Side-chain replacements in a minibinder against a COQ10 START domain protein

A phenylalanine on a beta strand, in a site it shared with valines, isoleucines and several polar residues, was the landmark of this target, a coenzyme Q-binding protein COQ10 START domain-containing protein from Gammaproteobacteria. The binder was a 65-residue miniprotein with three helices. All structures and changes in binding were computed from modelled interfaces, and none was measured.

Target sequence: MENNNSQRYFYPSVPFTKTLHMERTIMAPAAEVWAVVGNFSAFDRFTDGLGKCQMIGEDIGQVRVKTFDSGDFVVDQLSYRDEKEMKMHFNIINTSLNIRNLWEFLRVEVISSNESKVVWEMAGEPKLGLQEELEKFLTDFAEDALENIKNICIEYENSTN

Starting binder: SKILKAEAKDILKTLVEAFPKNSTDPERFQRIKDALARIEKKVDKHEDEVSSDEFGRDLIVVLRQ

In silico complex, binder last:
């Protein structure tokens, strides 16, 4: 057999769908925001209903198994990460949710020394039903998470000043 | 790098238990469960730890079916 093409580990392409764009400005330094949103193993800090994250491997290519209180699961894989860019990309391998495929792109942008922007972009397709229903679900999910990320960062800033 | 045998088995158990929630393709679903069981047999051959790269690779192949 072989060490077959390493490409068998990675989802090779982004879906041919419209990319969703969500963002949130946060009055906190970018490094502090990245410490929260960029921690691939700890999304339960800001994801309501996420009960457990289990990690397999390290660095790019690592696999995350997420279990929700609903009983749903998501298995995804880290496909890109750069600490200087404060960027991270990941894609669903399999899920119980009505999602056939999903690529996610997260980054933190510096606005000033005490102001940052989280940008969260997603491209995906549902297993069944309408694309716009999936897009509403993803938007609601991301906006809720972005609000939590903001509150975590602001509370940390308030406690350290 | 390594993953504990117990952790690998817990992940497999989590996936097997979670899959029935949305059974839109029961034949595919059963194939995945059978493949996860085969992965568990490989994990069981180890005493304490397994390669996380090998386990992760096996899991991805199964889950992408």
């Amino acid at each position: 057999m072989e060490n077959n093409n390493s490409q068998r580990y990675f989802y090779p392409s982004v879906p041919f769908t419209k990319t969703l764009h969500m963002e949130r400005t946060i009055m906190a330094p970018a490094a502090e925001v990245w410490a929260v949103v960029g921690n691939f193993s700890a999304f339960d800090r800001f994801t309501d209903g996420l009960g457990k994250c289990q990690m397999i491997g390290e660095d790019i290519g690592q696999v995350r198994v997420k279990t929700f209180d609903s009983g749903d699961f998501v298995v995804d894989q880290l496909s890109y990460r750069d600490e200087k860019e404060m960027k991270m990309h990941f894609n669903i391998i399999n899920t119980s949710l009505n999602i056939r495929n999903l690529w996610e792109f997260l980054r933190v942008e510096v606005i000033s020394s005490n102001e940052s922007k989280v940008v969260w972009e997603m491209a995906g397709e549902p297993k069944l039903g309408l694309q716009e229903e999936l897009e509403k679900f993803l938007t609601d999910f991301a906006e809720d998470a972005l609000e939590n990320i903001k509150n975590i960062c602001i509370e940390y800033e308030n406690s350290t000043n | 790098s390594k993953i504990l045998k117990a952790e690998a088995k817990d992940i497999l158990k989590t996936l097997v238990e979670a899959f029935p929630k949305n059974s839109t393709d029961p034949e595919r679903f059963q194939r995945i469960k059978d493949a996860l069981a085969r992965i568990e047999k490989k994990v069981d051959k180890h005493e304490d730890e397994v390669s996380s790269d090998e386990f992760g690779r096996d899991l991805i192949v199964v889950l992408r079916q």

In the starting model, the binder's first helix set L15, A18 and F19 against that phenylalanine, target F73. Binder D10 formed a salt bridge with target K52, while F55, I60 and L63 on the third helix met target I56, V63 and V75, respectively. Residues below belong to the binder unless marked as the target's.

Following I11Y/I60L, the first candidate was predicted to bind far less tightly than the start. I11 had rested against target Q54 and I56. The tyrosine kept the latter contact and hydrogen-bonded to the backbone of target M55, while L60 still met target V63. The binder lay differently, however, suggesting that the original fit could not accommodate one or both new shapes.

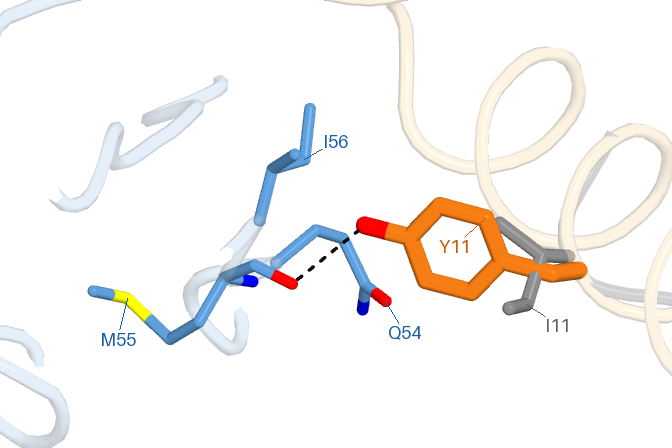
I11Y near target Q54, M55 and I56, with the old binder laid onto the new pose, the old side chain gray, the new one orange and target residues blue. Dashes in these pictures mark polar contacts in a single prediction; only those that persist from model to model count as bonds in the text.

Per the model, R28L/S52T/V61Q/L63H probably lowered affinity greatly, and the binder could not be placed reliably. Of the four original residues, only L63 had been firmly engaged, lying against target V75 and N94. A polar histidine may have suited the valine poorly, although its effect was not isolated.

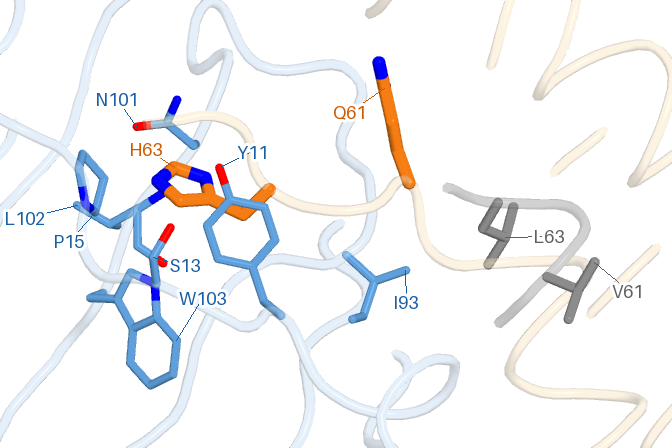
L63H and V61Q, with the variant laid onto the earlier pose, and target residues including Y11, I93 and W103.

A35G pushed predicted binding upward, and this candidate became the current lead. Neither residue at this second-helix position made a lasting contact with the target. Elsewhere, L15 gained target V65, while T14 and K21 eased away from target T67 and G71. These shifts did not clearly explain the gain.

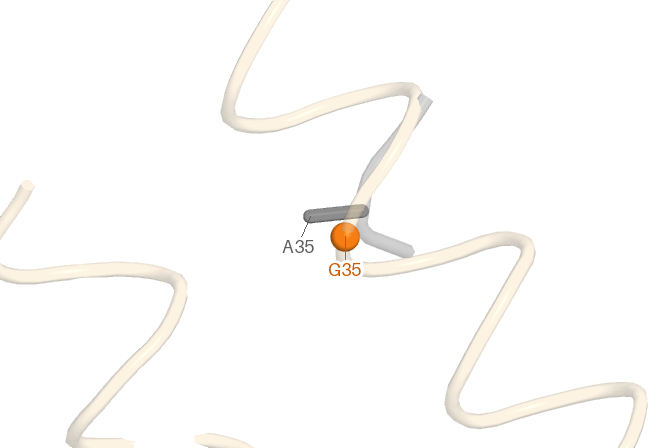
A35G, with no target residue near enough to be drawn.

When F19M/S52A was introduced, the modelled complex was tighter, and both replacements joined A35G in the current lead. The flexible methionine kept the contact with target F73 but gave up that with target N94. Position 52, on the third helix, lost a hydroxyl and still only grazed target I56 and G57. The contacts did not reveal which change helped.

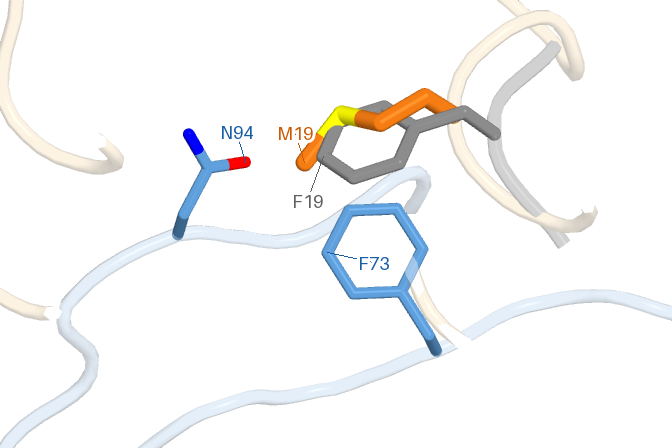
F19M beside target F73 and N94.

Scoring K21N/L59S/V61A/R64W suggested far poorer binding, with no dependable placement. K21 had lain against target G71, and R64 against target Y11 and I93. A bulky tryptophan may have fitted badly there, or serine in place of L59 may have loosened the binder's own packing.

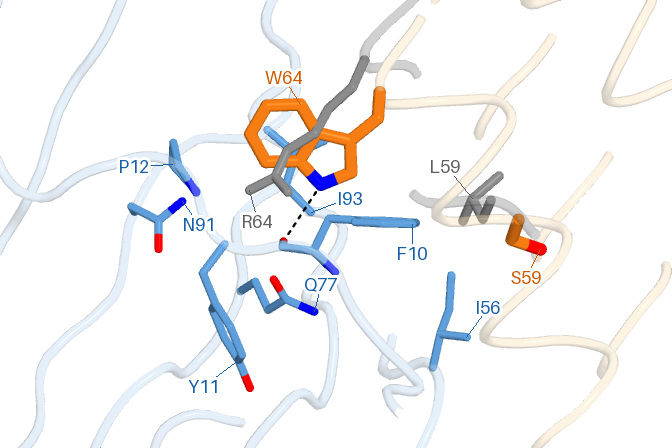
R64W and L59S with target residues including Y11, I56 and I93.

Following T14Y/K21D/R64I/Q65F, the binder was expected to hold far less tightly, and its position was again uncertain. T14 had sat at the fringe of target K52, Q54 and T67, where a tyrosine might have been crowded. Shortening R64 may also have cost its contacts with target Y11 and I93.

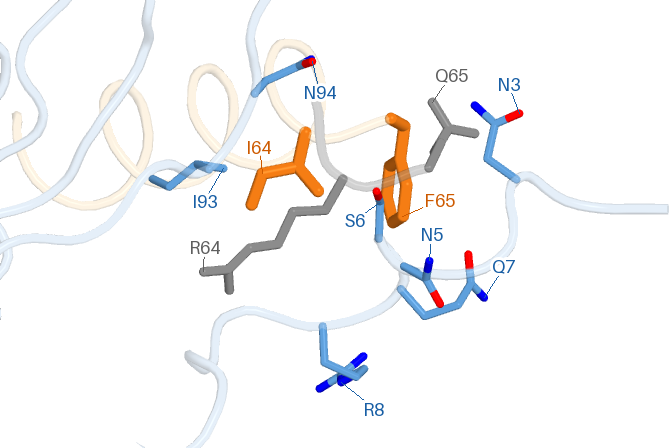
R64I and Q65F with target residues including R8, I93 and N94.

According to the model, T14I/N22E/G56N/R64N probably reduced affinity sharply. N22 had hydrogen-bonded to target D72 and the backbone of target S96. Glutamate kept neither bond, plausibly because the aspartate repelled it. The binder moved, bringing I14 onto target I93 and N56 against target F73 and N94, while N64 only brushed the target.

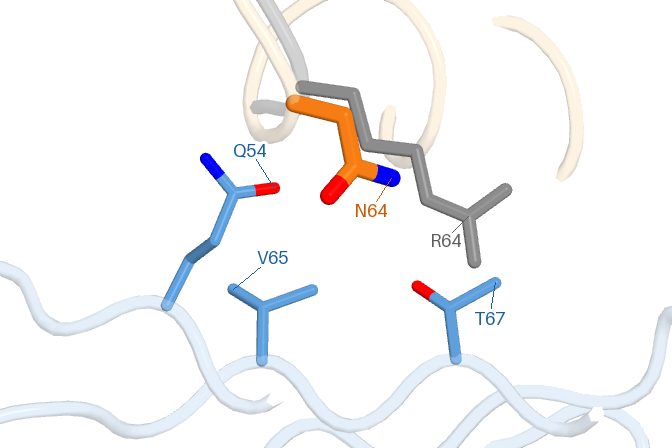
R64N near target Q54, V65 and T67, with the old binder laid onto the new pose.

I11R/R64Q drove computed binding steeply downward. The two positions roughly exchanged partners: R11 reached target I93 and N94, and Q64 settled on target Q54. A charged side chain may have been unwelcome beside target I56, and the arginine's new hydrogen bonds evidently did not make up for the rearrangement.

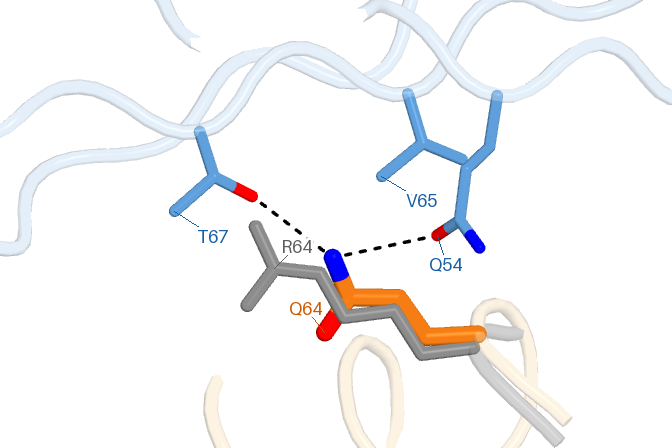
R64Q near target Q54, V65 and T67, with the old binder superimposed on the new pose.

When N22H/L59P/I60Q/Q65F was introduced, the predicted complex was weaker and differently arranged. Position 22 lost its hydrogen bonds, position 60 left target V63 and I93, and F65 found target R100 and K127, outside the original site. Proline, which lacks a backbone amide hydrogen, may also have disturbed the third helix.

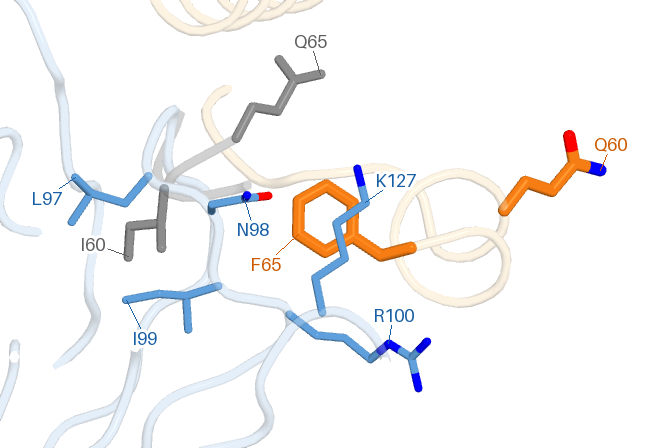
Q65F and I60Q with target residues including R100 and K127, the old binder laid onto the new pose.

Scoring L63F alone suggested much poorer binding. The ring met the same target residues as the leucine, V75, I93 and N94, but the hydrogen bond from the binder's backbone to target N94 disappeared. R64 also lost target I93, although T14 regained target T67. The larger side chain probably held this end of the helix out of position.

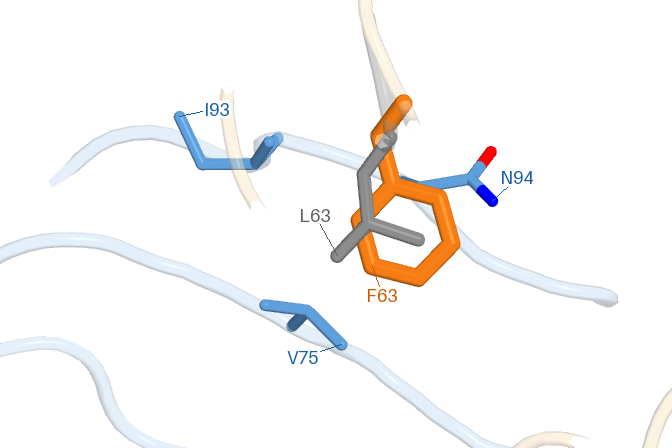
L63F against target V75, I93 and N94.

Following S1N/L15R, predicted binding was far weaker, and no convincing arrangement emerged. S1 had only skimmed target G57 and E58, whereas L15 had covered target V65 and F73. Placing a charge on those nonpolar side chains seemed the likelier cause.

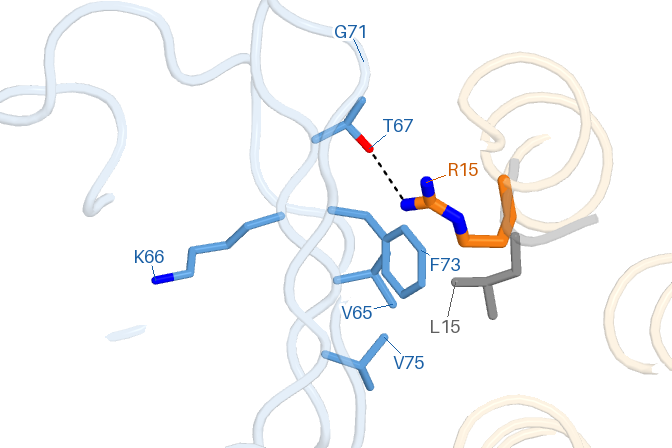
L15R with target residues including V65, F73 and V75.

Per the model, A18L/M19F/R28Y/V61A probably boosted affinity, and all four replacements passed into the current lead. L18 reached target G71 as well as target F73, on which the restored F19 also rested. On the second helix, Y28 hydrogen-bonded to target N94, which the arginine had scarcely reached. Position 61 stayed out of contact. Fuller packing and the new bond were plausible contributors, but neither was tested alone.

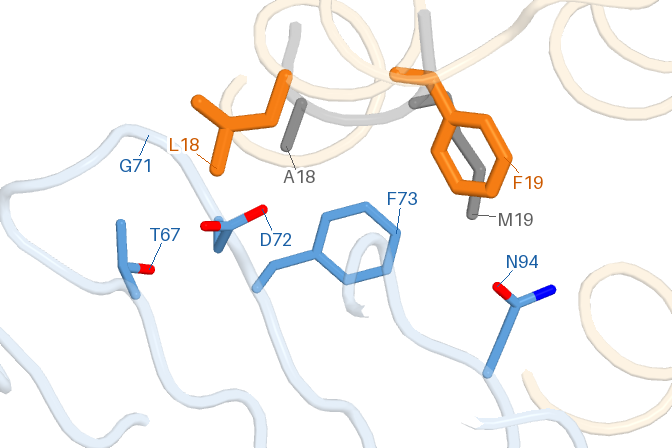
A18L and M19F with target residues including G71, F73 and N94.

I3Y/F19Y pushed modelled binding downward. Y3, in a strand near the binder's amino terminus, turned a glancing approach to target M55 and I56 into close packing and a hydrogen bond to the methionine's backbone. Y19 kept target F73 and added a hydrogen bond to target N94. The added contacts did not explain the loss, though stripping water from the hydroxyls may have been costly.

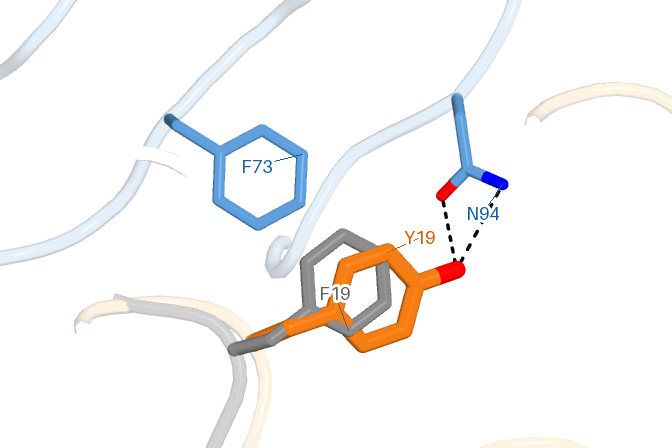
F19Y beside target F73 and N94.

With L15K/L18E/F55W/L63M introduced, the computed complex was far weaker and the binder shifted. Both newly charged residues left target F73, W55 lost the contact F55 had made with target I56, and M63 kept target V75 but lacked the backbone bond to target N94. As with L15R, charge appeared ill suited to the aromatic patch, although other replacements again accompanied it.

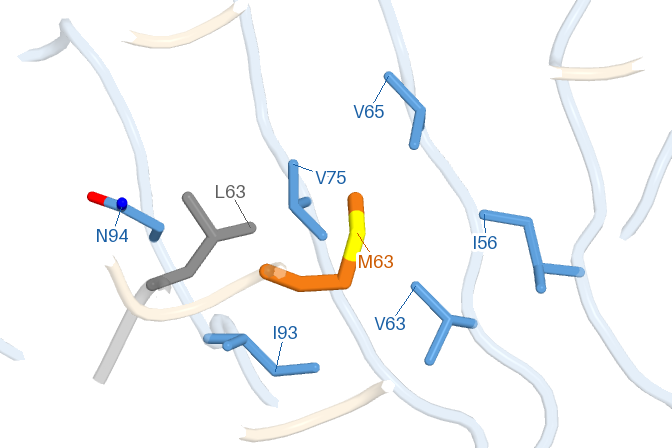
L63M with target residues including I56, V63 and V75.

Scoring R57Q suggested essentially unchanged binding, and the current lead kept its arginine. Glutamine gave up only a marginal contact between the third helix and target R8, which apparently mattered little.

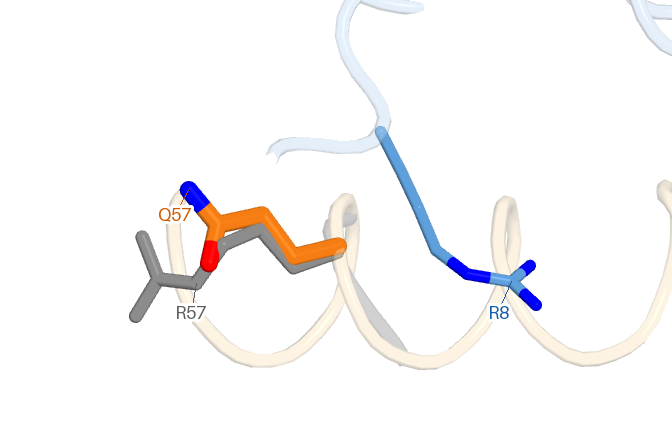
R57Q near target R8.

Following A52W, the binder was predicted to bind much less tightly. Alanine had lightly touched target I56 and G57, whereas tryptophan pressed on that loop glycine. There was probably too little room for so large a ring.

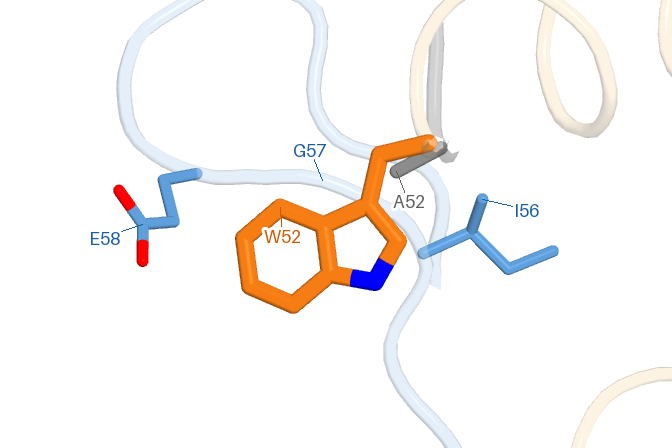
A52W beside target I56, G57 and E58.

In the model, S23T probably left affinity about the same, and it was not retained. Neither serine nor threonine at this loop position engaged the target consistently, which fitted the lack of effect.

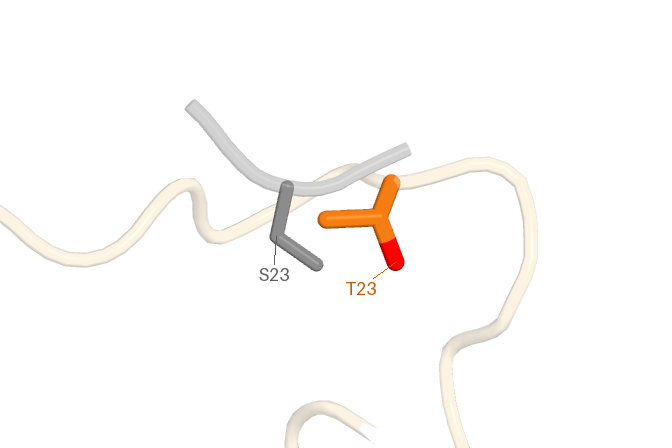
S23T, with no target residue close enough to be shown.

The best design overall carried A18L/R28Y/A35G/S52A/V61A, with position 19 returned to phenylalanine. It was predicted to bind far better than the start, through a confidently modelled interface.

Final binder: SKILKAEAKDILKTLVELFPKNSTDPEYFQRIKDGLARIEKKVDKHEDEVSADEFGRDLIAVLRQ

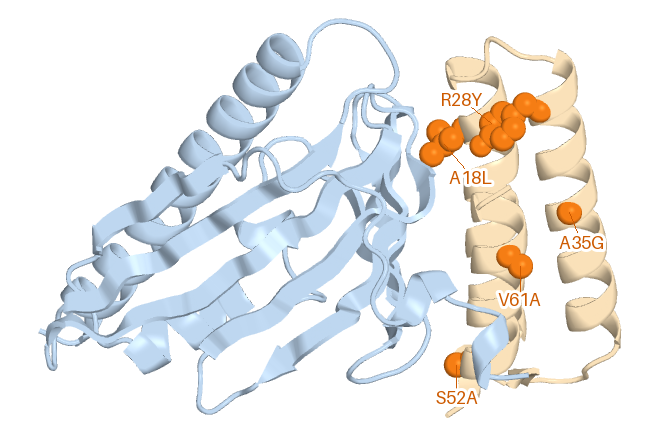
The final complex, with the target pale blue, the binder pale orange and side chains that differ from the start as orange spheres.

The predictions favored a binder that covered target F73 with nonpolar side chains, here L15, L18 and F19, and continued that surface with I11 and F55 on target I56 and I60 on target V63. At position 63 they preferred leucine, which lay on target V75 while allowing a backbone hydrogen bond to target N94. Around these contacts, D10 paired with target K52 and Q54, Y28 bonded to target N94, and the long side chain of R64 rested on target I93. Small residues were favored at position 52, beside the target's loop, and at position 35, away from the interface.

The clearest things to avoid were phenylalanine at 63 and tryptophan at 52, each unfavorable alone. Charges at 11, 15 or 18 and replacements of N22, I60 or R64 also accompanied weaker predicted binding, though only in combination with other changes. Extra hydrogen bonds did not by themselves ensure a better prediction, and every candidate that moved the binder from its seat fared worse.